# Interface replacements in a nanobody against a nitrile hydratase beta subunit domain-containing protein

The target was a bacterial nitrile hydratase beta subunit domain-containing protein.

Target sequence: MANKRGEPRKFAIPTSFEQARDELFSHILRCGVLEAAPEHQKEWFDDTLLYLADRFADLTETELNDLRVLGERYCRPVVPRGAPVGVNA

Starting nanobody, numbered sequentially along the chain: QVQLVESGGALVQPGGSLRLSCAASGFTLGSSIDRWYRQAPGKEREWVAGIFSRSGSTKYEDSVKGRFTISRDDARNTVYLQMNSLKPEDTAVYYCAKLVTSTSGLVVEYWGQGTQVTVSS

The predicted pose of the binder on its target:
Amino acid sequence: MANKRGEPRKFAIPTSFEQARDELFSHILRCGVLEAAPEHQKEWFDDTLLYLADRFADLTETELNDLRVLGERYCRPVVPRGAPVGVNA
Amino acid sequence: QVQLVESGGALVQPGGSLRLSCAASGFTLGSSIDRWYRQAPGKEREWVAGIFSRSGSTKYEDSVKGRFTISRDDARNTVYLQMNSLKPEDTAVYYCAKLVTSTSGLVVEYWGQGTQVTVSS
């Protein structure tokens, strides 16, 4: 299989959704939104989803709303971020 | 309720120009992204251009860069697509769309009904 050796593969490139998700999570960690009141978190997500839609023009309405669900869930994780996987509550 | 109505589509010769308009009516809050799409017969709808109201940032699909310009007139609640140096491959139904965040936090994309652009010699 000649093309499996060391050449970047097209399907190794993340989709626009995956790139937007990773950028969203990075912004959540950097911008202090986790410390904001719930109404300010809403405003932040409203603005941030439009920013992502502008940057990733191929994202659909459904994908943008899925990103919001993921981002809001990331703000309220079941297991604290920074805890090793496998640490029992 | 937001409604979008496109106008300005016409038959034009190659090398010609058209300006499409997208008039919005109804209530819109906050920032929006306005976009133009096009769909040629037998092809999938493709994104053409976008403008973000907050920053004024414009973006274009590669095949239209330098020929098409998207702009907004906030006083008239209207978005334009200026199309210059038109080619037969630009023949399509052109749709405007407006992406907003609703009061519930959902992203909603509103669509116009389309305007036909035909570039033919």

All structures and outcomes here are computed predictions, not laboratory measurements.

## R35P/E109S

With R35P/E109S, predicted binding was far weaker than for the starting design, which remained the incumbent. The binder's R35, in CDR1, had hydrogen-bonded to the backbone of target A53 and rested against A57. In CDR3, the backbone of E109 had bonded to target E61.

The variant could not be placed reliably. Proline cannot donate arginine's hydrogen bond and can distort a strand, making it a plausible cause, though the replacements were not tested separately.

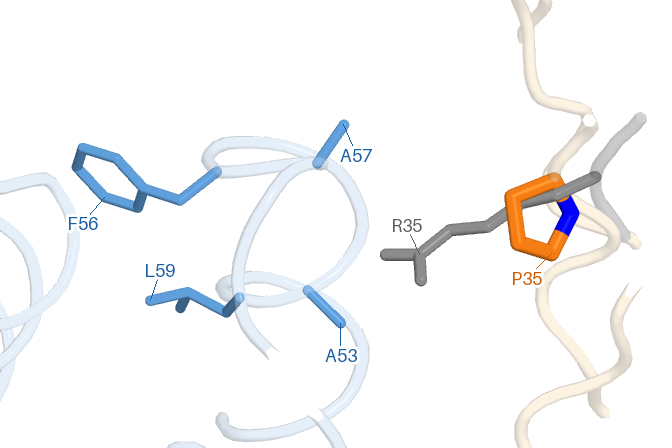
R35P beside target A53, F56, A57 and L59, with the old side chain gray, the new one orange and target residues blue. These views use one predicted model apiece and draw its polar contacts as dashes; some don't hold up in repeat predictions, and the text doesn't count them.

## S57Y/G105W

S57Y/G105W made the nanobody much less likely to bind, by the model. Binder S57 in CDR2 had only grazed target D54, while G105 in CDR3 had made a backbone hydrogen bond to target R68. Two small residues became large aromatics, so crowding is conceivable, but there was no trustworthy bound structure in which to check.

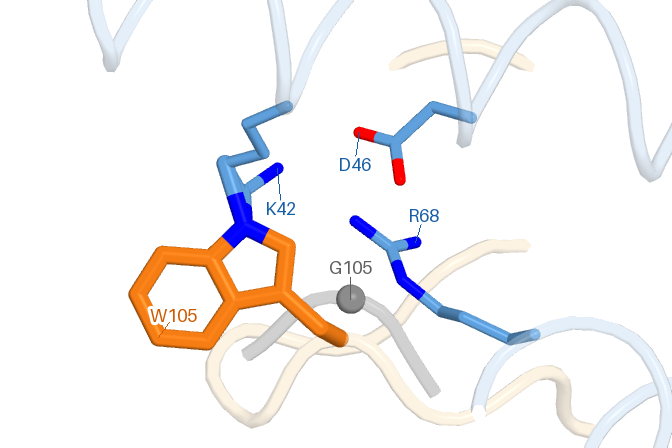
G105W with target K42, D46 and R68.

## T101S/L106V

The modelled interface deteriorated with T101S/L106V, both in CDR3. Binder S101 lay against target D46 as threonine had, and V106 kept leucine's marginal contact with target N65. Each side chain lost a carbon, but the contacts did not explain the decline.

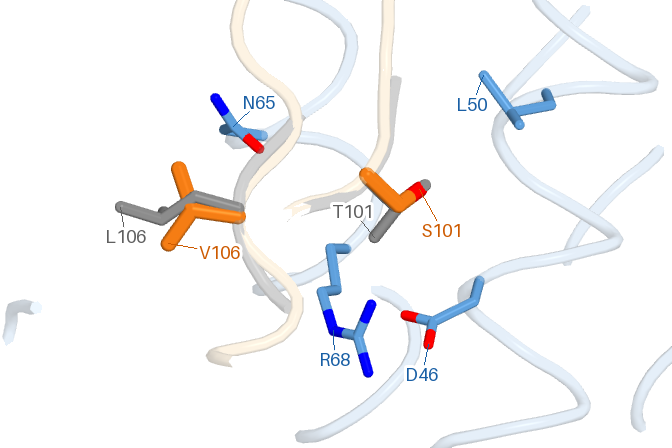
T101S/L106V with target D46, L50, N65 and R68.

## S32N/E109M

S32N/E109M left predicted binding about the same, and the incumbent stayed. Binder position 32, in CDR1, only brushed target L50 as either serine or asparagine. M109 lost the backbone hydrogen bond to target E61 and kept just a glancing contact, suggesting that neither that bond nor the binder's glutamate was essential.

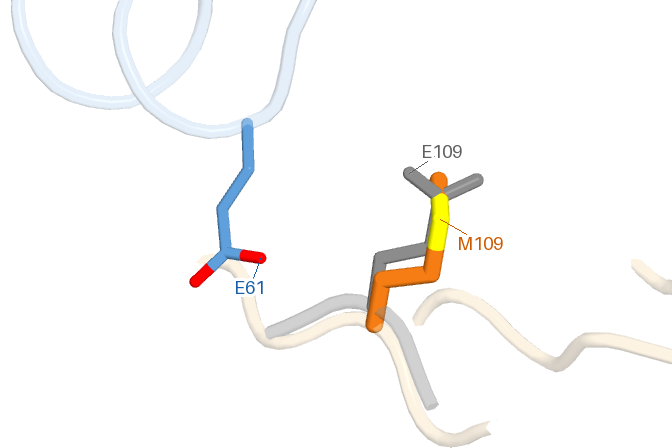
E109M next to target E61.

## R54Y/L99N

Predicted binding weakened sharply with R54Y/L99N. The binder's R54, in CDR2, had formed a salt bridge with target D47, and L99 in CDR3 had leaned on target L50. The pair removed a positive charge and made a hydrophobic contact residue polar. Either could have mattered, and the variant had no dependable placement to help distinguish them.

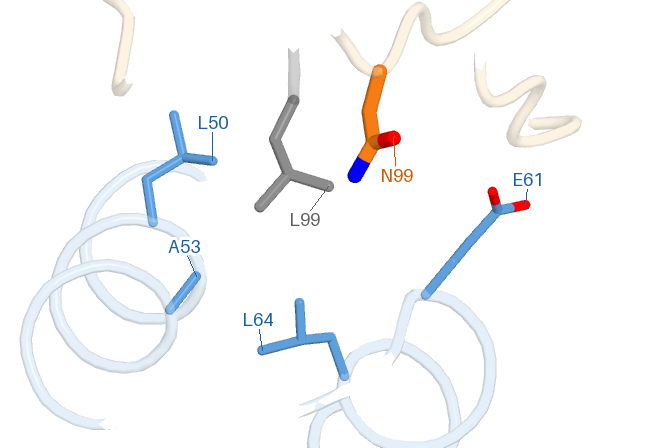
L99N, with the variant laid onto the earlier design's pose, near target L50, A53, E61 and L64.

## S57H/G105W

The S57H/G105W variant was far less likely to bind, by the model. No reliable complex emerged to compare with binder S57's light touch on target D54 or G105's backbone bond to target R68. Histidine in place of tyrosine at 57 did not rescue the W105 combination, but because both positions changed again, tryptophan alone could not be blamed.

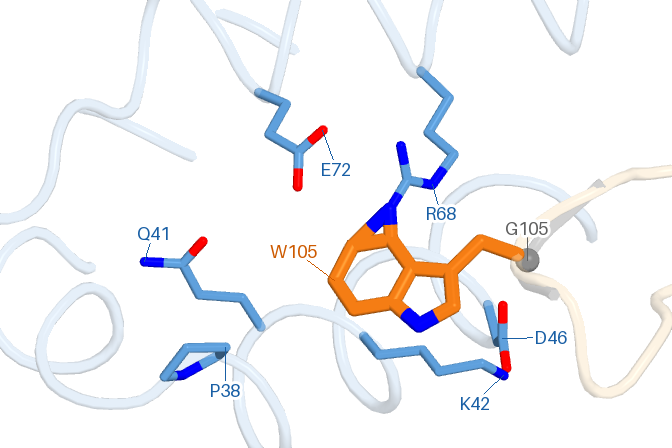
G105W among target P38, Q41, K42, D46, R68 and E72.

## S31T/E109Y

S31T/E109Y made little difference to predicted binding and was not carried forward. In CDR1, binder S31 had hardly reached target L50, whereas T31 packed against it and hydrogen-bonded to target D47. Binder Y109 kept the backbone bond to target E61, packed against that residue and added a hydrogen bond to the backbone of target L59.

Meanwhile, binder R54 lost its salt bridge to target D47. That may have offset the gains; in any case, added contacts did not guarantee a better prediction.

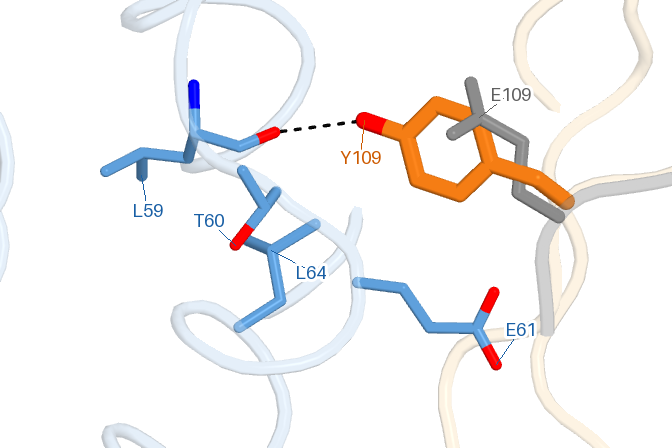
E109Y alongside target L59, T60, E61 and L64.

## R54N/S57Y

R54N/S57Y gave much weaker predicted binding. These CDR2 positions had faced acidic residues, with R54 paired to target D47 and S57 just reaching target D54. The variant's position on the target was uncertain, leaving both lost charge and added bulk as candidates. Here a large residue at binder position 57 accompanied a steep decline even without W105.

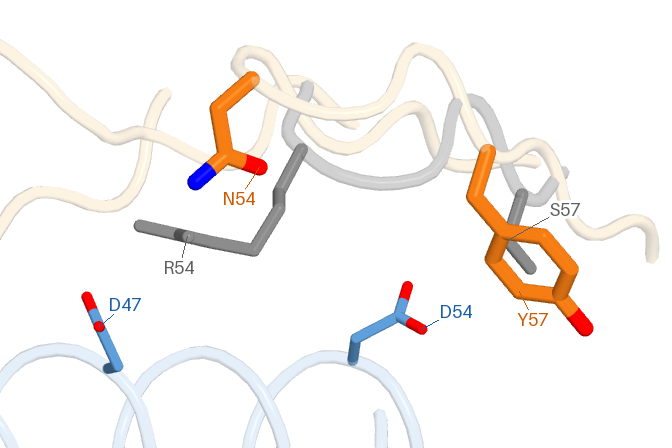
R54N/S57Y with target D47 and D54.

## S57R/S102P

By the model, binding became far less likely with S57R/S102P. Both binder serines had been peripheral, S57 near target D54 and S102, in CDR3, near target K42. Arginine might seem a natural partner for aspartate, but no convincing bound arrangement appeared. It may have been too long for the site, or proline may have restricted the loop.

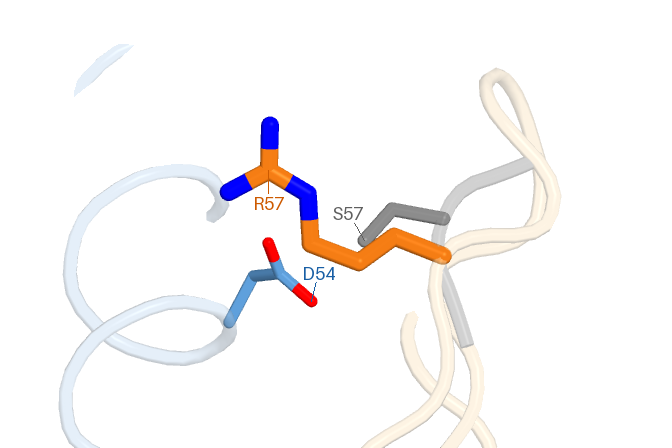
S57R beside target D54.

## I33V/F52Y

With I33V/F52Y, predicted binding was far stronger, and this variant became the incumbent. In CDR2, Y52 preserved phenylalanine's packing against target L50, Y51 and D54 and added a hydrogen bond to the backbone of target D47. In CDR1, the smaller V33 stayed against target L50 and D54 but gave up A53. Binder R35 also gained a bond to the backbone of target A57.

Tyrosine offers a hydroxyl while keeping the aromatic ring, and valine may have let neighboring groups settle closer. The gain belonged to the pair, since neither was tried alone.

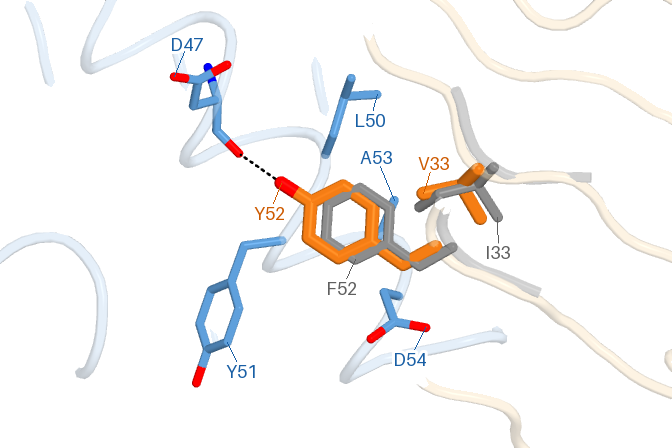
I33V/F52Y with target D47, L50, Y51, A53 and D54.

## T58I/E109F

The modelled interface improved with T58I/E109F, and both replacements joined I33V/F52Y in the incumbent. Binder F109 retained the backbone bond to target E61 and laid its ring against target T60, E61 and L64. Position 58, in CDR2, had no consistent target contact before or after.

Elsewhere, binder S57 gained a hydrogen bond to target D54 and L106 settled against target N65, while R35 lost its bond to the backbone of target A57. Exchanging a negative charge near a target glutamate for nonpolar packing is an appealing explanation. However, the earlier M109 and Y109 variants had brought no gain, and an indirect effect of I58 remained possible.

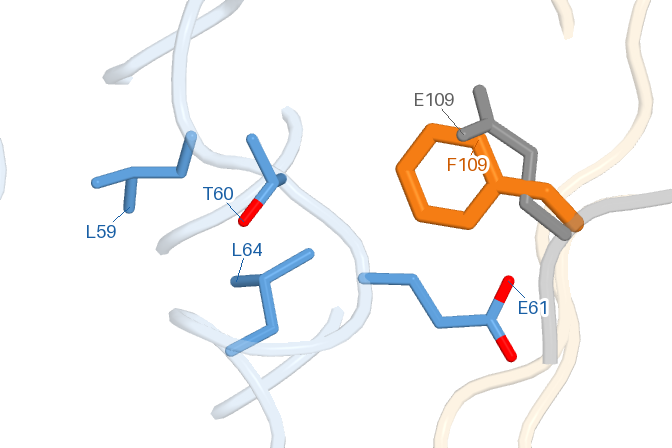
E109F alongside target L59, T60, E61 and L64.

## S57K/T101R

Against the updated incumbent, S57K/T101R greatly weakened predicted binding. Binder S57 had hydrogen-bonded to target D54, and T101 had both packed against target D46 and bonded to its backbone. The variant found no reliable placement. Long, positive side chains may fit poorly where short hydroxyl-bearing ones sat, even opposite acidic residues.

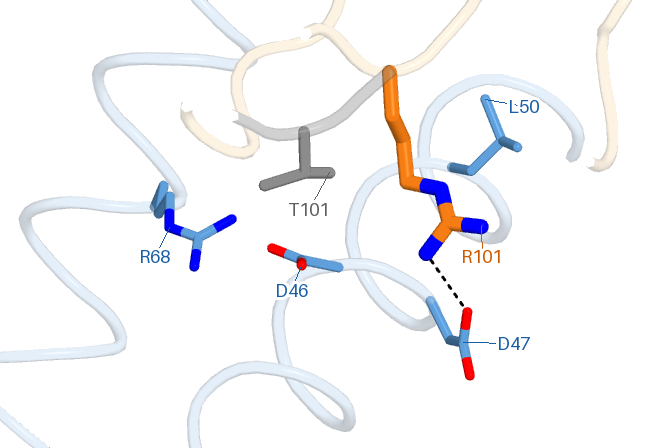
T101R near target D46, D47, L50 and R68.

## G105Y/V108H

The modelled interface deteriorated severely with the CDR3 pair G105Y/V108H. Binder Y105 kept the backbone bond to target R68 and added packing against target K42 and R68. H108, like valine, only skimmed target E61.

Binder T101 gained contact with target L50 but lost its bond to the backbone of D46, and binder F109 lost its backbone bond to target E61. These changes suggest that the loop shifted at the expense of existing hydrogen bonds, though either replacement could have caused that.

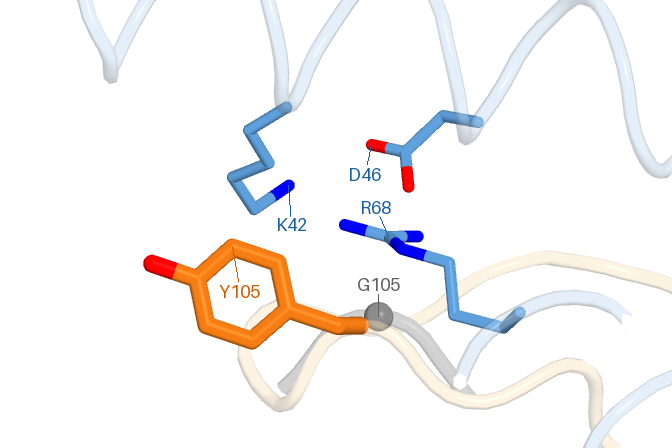
G105Y with target K42, D46 and R68.

## R35M/F109N

R35M/F109N left the nanobody much less likely to bind, by the model. Methionine could not reproduce binder R35's side-chain bond to the backbone of target A53, and asparagine lacked the ring that had covered target T60, E61 and L64. Both losses were plausible causes, but the variant's bound geometry was too uncertain to inspect.

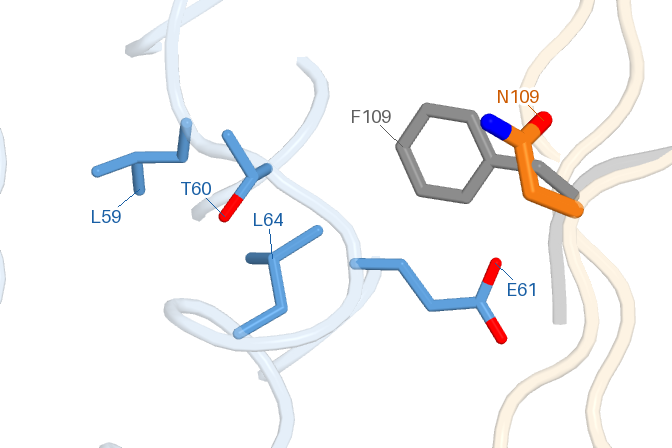
F109N, with the variant superimposed on the earlier design's pose, near target L59, T60, E61 and L64.

## R35Y/R54H

Predicted binding was far weaker for R35Y/R54H. Binder Y35 scarcely reached target A53, losing arginine's hydrogen bond there and its packing against target A57. H54 made no lasting contact where arginine had paired with target D47.

The effects extended to CDR3, where F109 came away from target T60 and L64, although L99 picked up contact with target L50. Proline, methionine and tyrosine at binder position 35 had now all accompanied large declines, pointing to a role for the arginine.

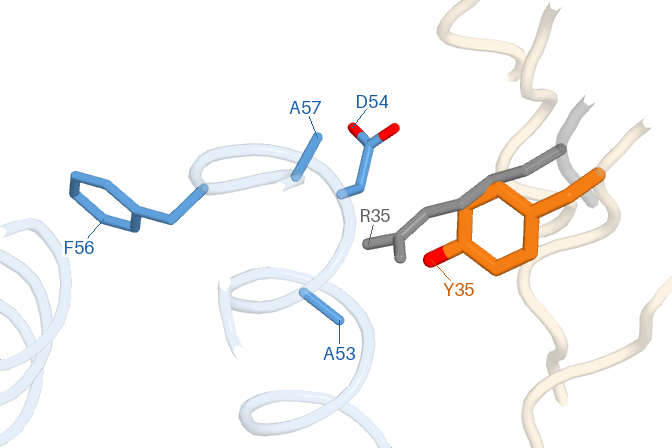
R35Y beside target A53, D54, F56 and A57.

## R54A/L106K

With R54A/L106K, predicted binding was essentially unchanged, so the incumbent stood. Binder A54 gave up the salt bridge and packing with target D47, while K106 lay against target N65 as leucine had. Binder R35 also lost its packing against target A57.

The salt bridge therefore looked dispensable. Earlier declines involving binder position 54 probably owed more to the accompanying replacements, or to the particular side chains introduced, than to loss of that bridge.

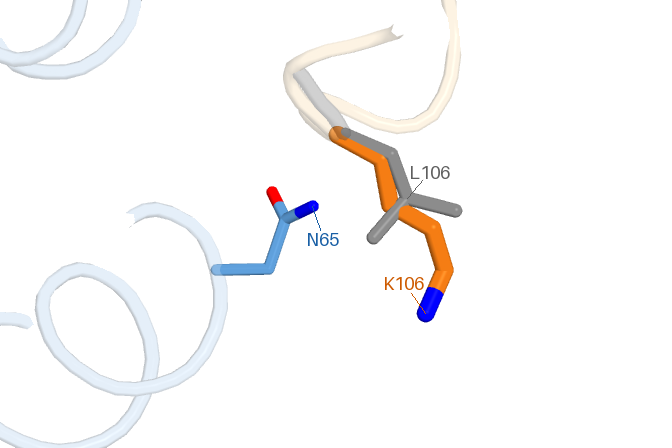
L106K next to target N65.

## G105H/V107M

The G105H/V107M variant was about as likely to bind as the incumbent, by the model, and was not kept. Binder H105 retained the backbone bond to target R68, packed against K42 and R68, and hydrogen-bonded to D46. Binder M107, also in CDR3, kept its backbone bond to target N65 and extended valine's packing from target L49 and L64 to include L50 and N65.

Binder R35 regained its bond to the backbone of target A57, and L99 met target L50 and L64. In exchange, binder T101 lost its bond to target D46, while L106 and F109 lost packing against target N65 and T60, respectively. Gains and losses may have balanced, and glycine was evidently not obligatory at 105.

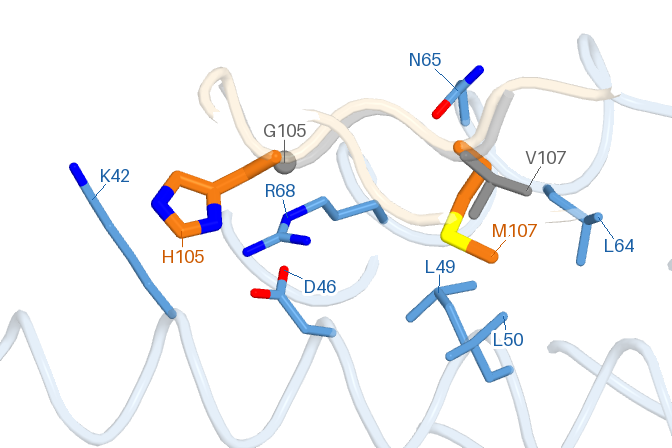
G105H/V107M among target K42, D46, L49, L50, L64, N65 and R68.

## Y52F/T101V

Predicted binding held roughly level with Y52F/T101V, leaving the incumbent in place. Binder F52 still packed against target L50, Y51 and D54 but lost the bond to the backbone of D47. Binder V101 lost the bond to the backbone of target D46, kept its packing there and added contact with target L50.

This cautions against crediting the tyrosine hydroxyl with the whole I33V/F52Y gain. Valine's extra packing at 101 may have compensated, or the hydroxyl may have contributed little in this setting.

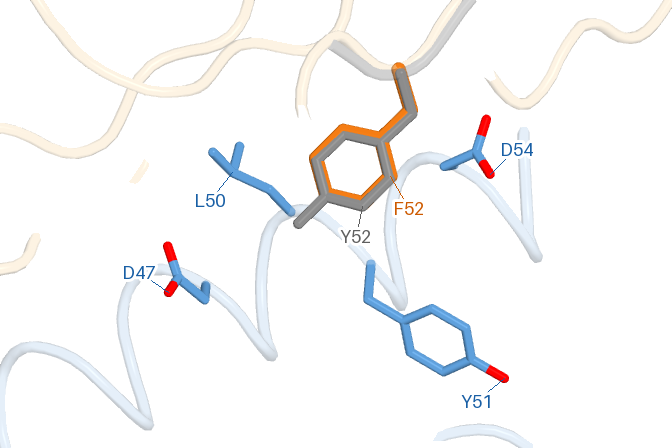
Y52F with target D47, L50, Y51 and D54.

## R54A/L106N

R54A/L106N produced no appreciable change in predicted binding and was not adopted. Binder A54 again lost contact with target D47, while N106 maintained the packing against target N65. Since asparagine is neutral, tolerance of R54A apparently did not depend on lysine restoring a positive charge at 106.

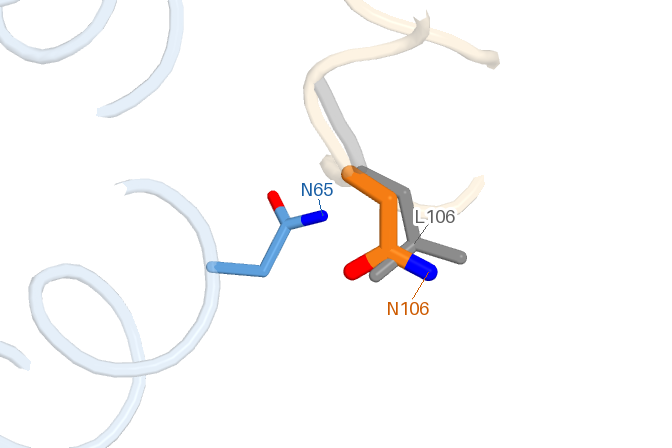
L106N next to target N65.

## The resulting design

The best design overall was I33V/F52Y/T58I/E109F, with a confidently modelled interface and far stronger predicted binding than the starting nanobody.

Final sequence: QVQLVESGGALVQPGGSLRLSCAASGFTLGSSVDRWYRQAPGKEREWVAGIYSRSGSIKYEDSVKGRFTISRDDARNTVYLQMNSLKPEDTAVYYCAKLVTSTSGLVVFYWGQGTQVTVSS

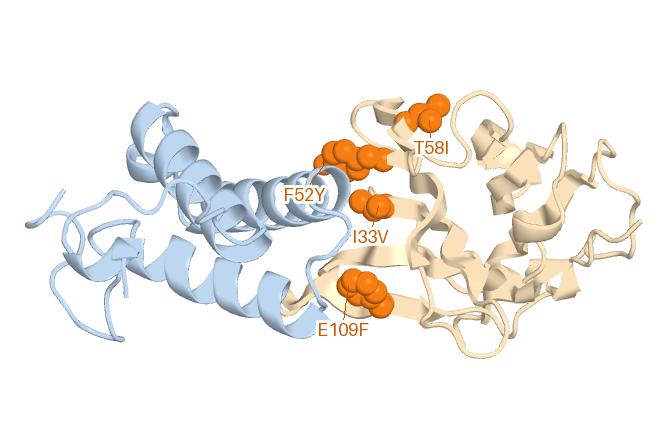
The whole final complex, with the target pale blue, the binder pale orange and side chains that differ from the start as orange spheres.

## What the predictions favor against this target

The predictions favored compact hydrophobic and aromatic packing around target L50, Y51 and D54, supplied by binder V33 and Y52, with F52 acceptable alongside V101. At target T60, E61 and L64, they favored binder F109, introduced together with I58. CDR3 also held the target through backbone hydrogen bonds from positions 103, 105, 107 and 109, with a hydrophobic side chain at 107 against target L49 and L64.

They also favored keeping binder R35 against the backbone of target A53 and a small serine at 57 beside target D54. Every replacement at either position accompanied a large decline, although always with a second change. Binder W47 against target A57 and the salt bridge from binder K59 to target D54 were present at both start and finish, but were never tested.

Binder position 54 tolerated alanine when 106 became lysine or asparagine, and H105 was tolerated with M107. By the model, the things to avoid were losing R35, enlarging position 57 and assuming that a long positive side chain would suit any nearby aspartate. Tryptophan or tyrosine at binder position 105 also warranted caution, as both appeared only in pairs with much weaker predicted binding.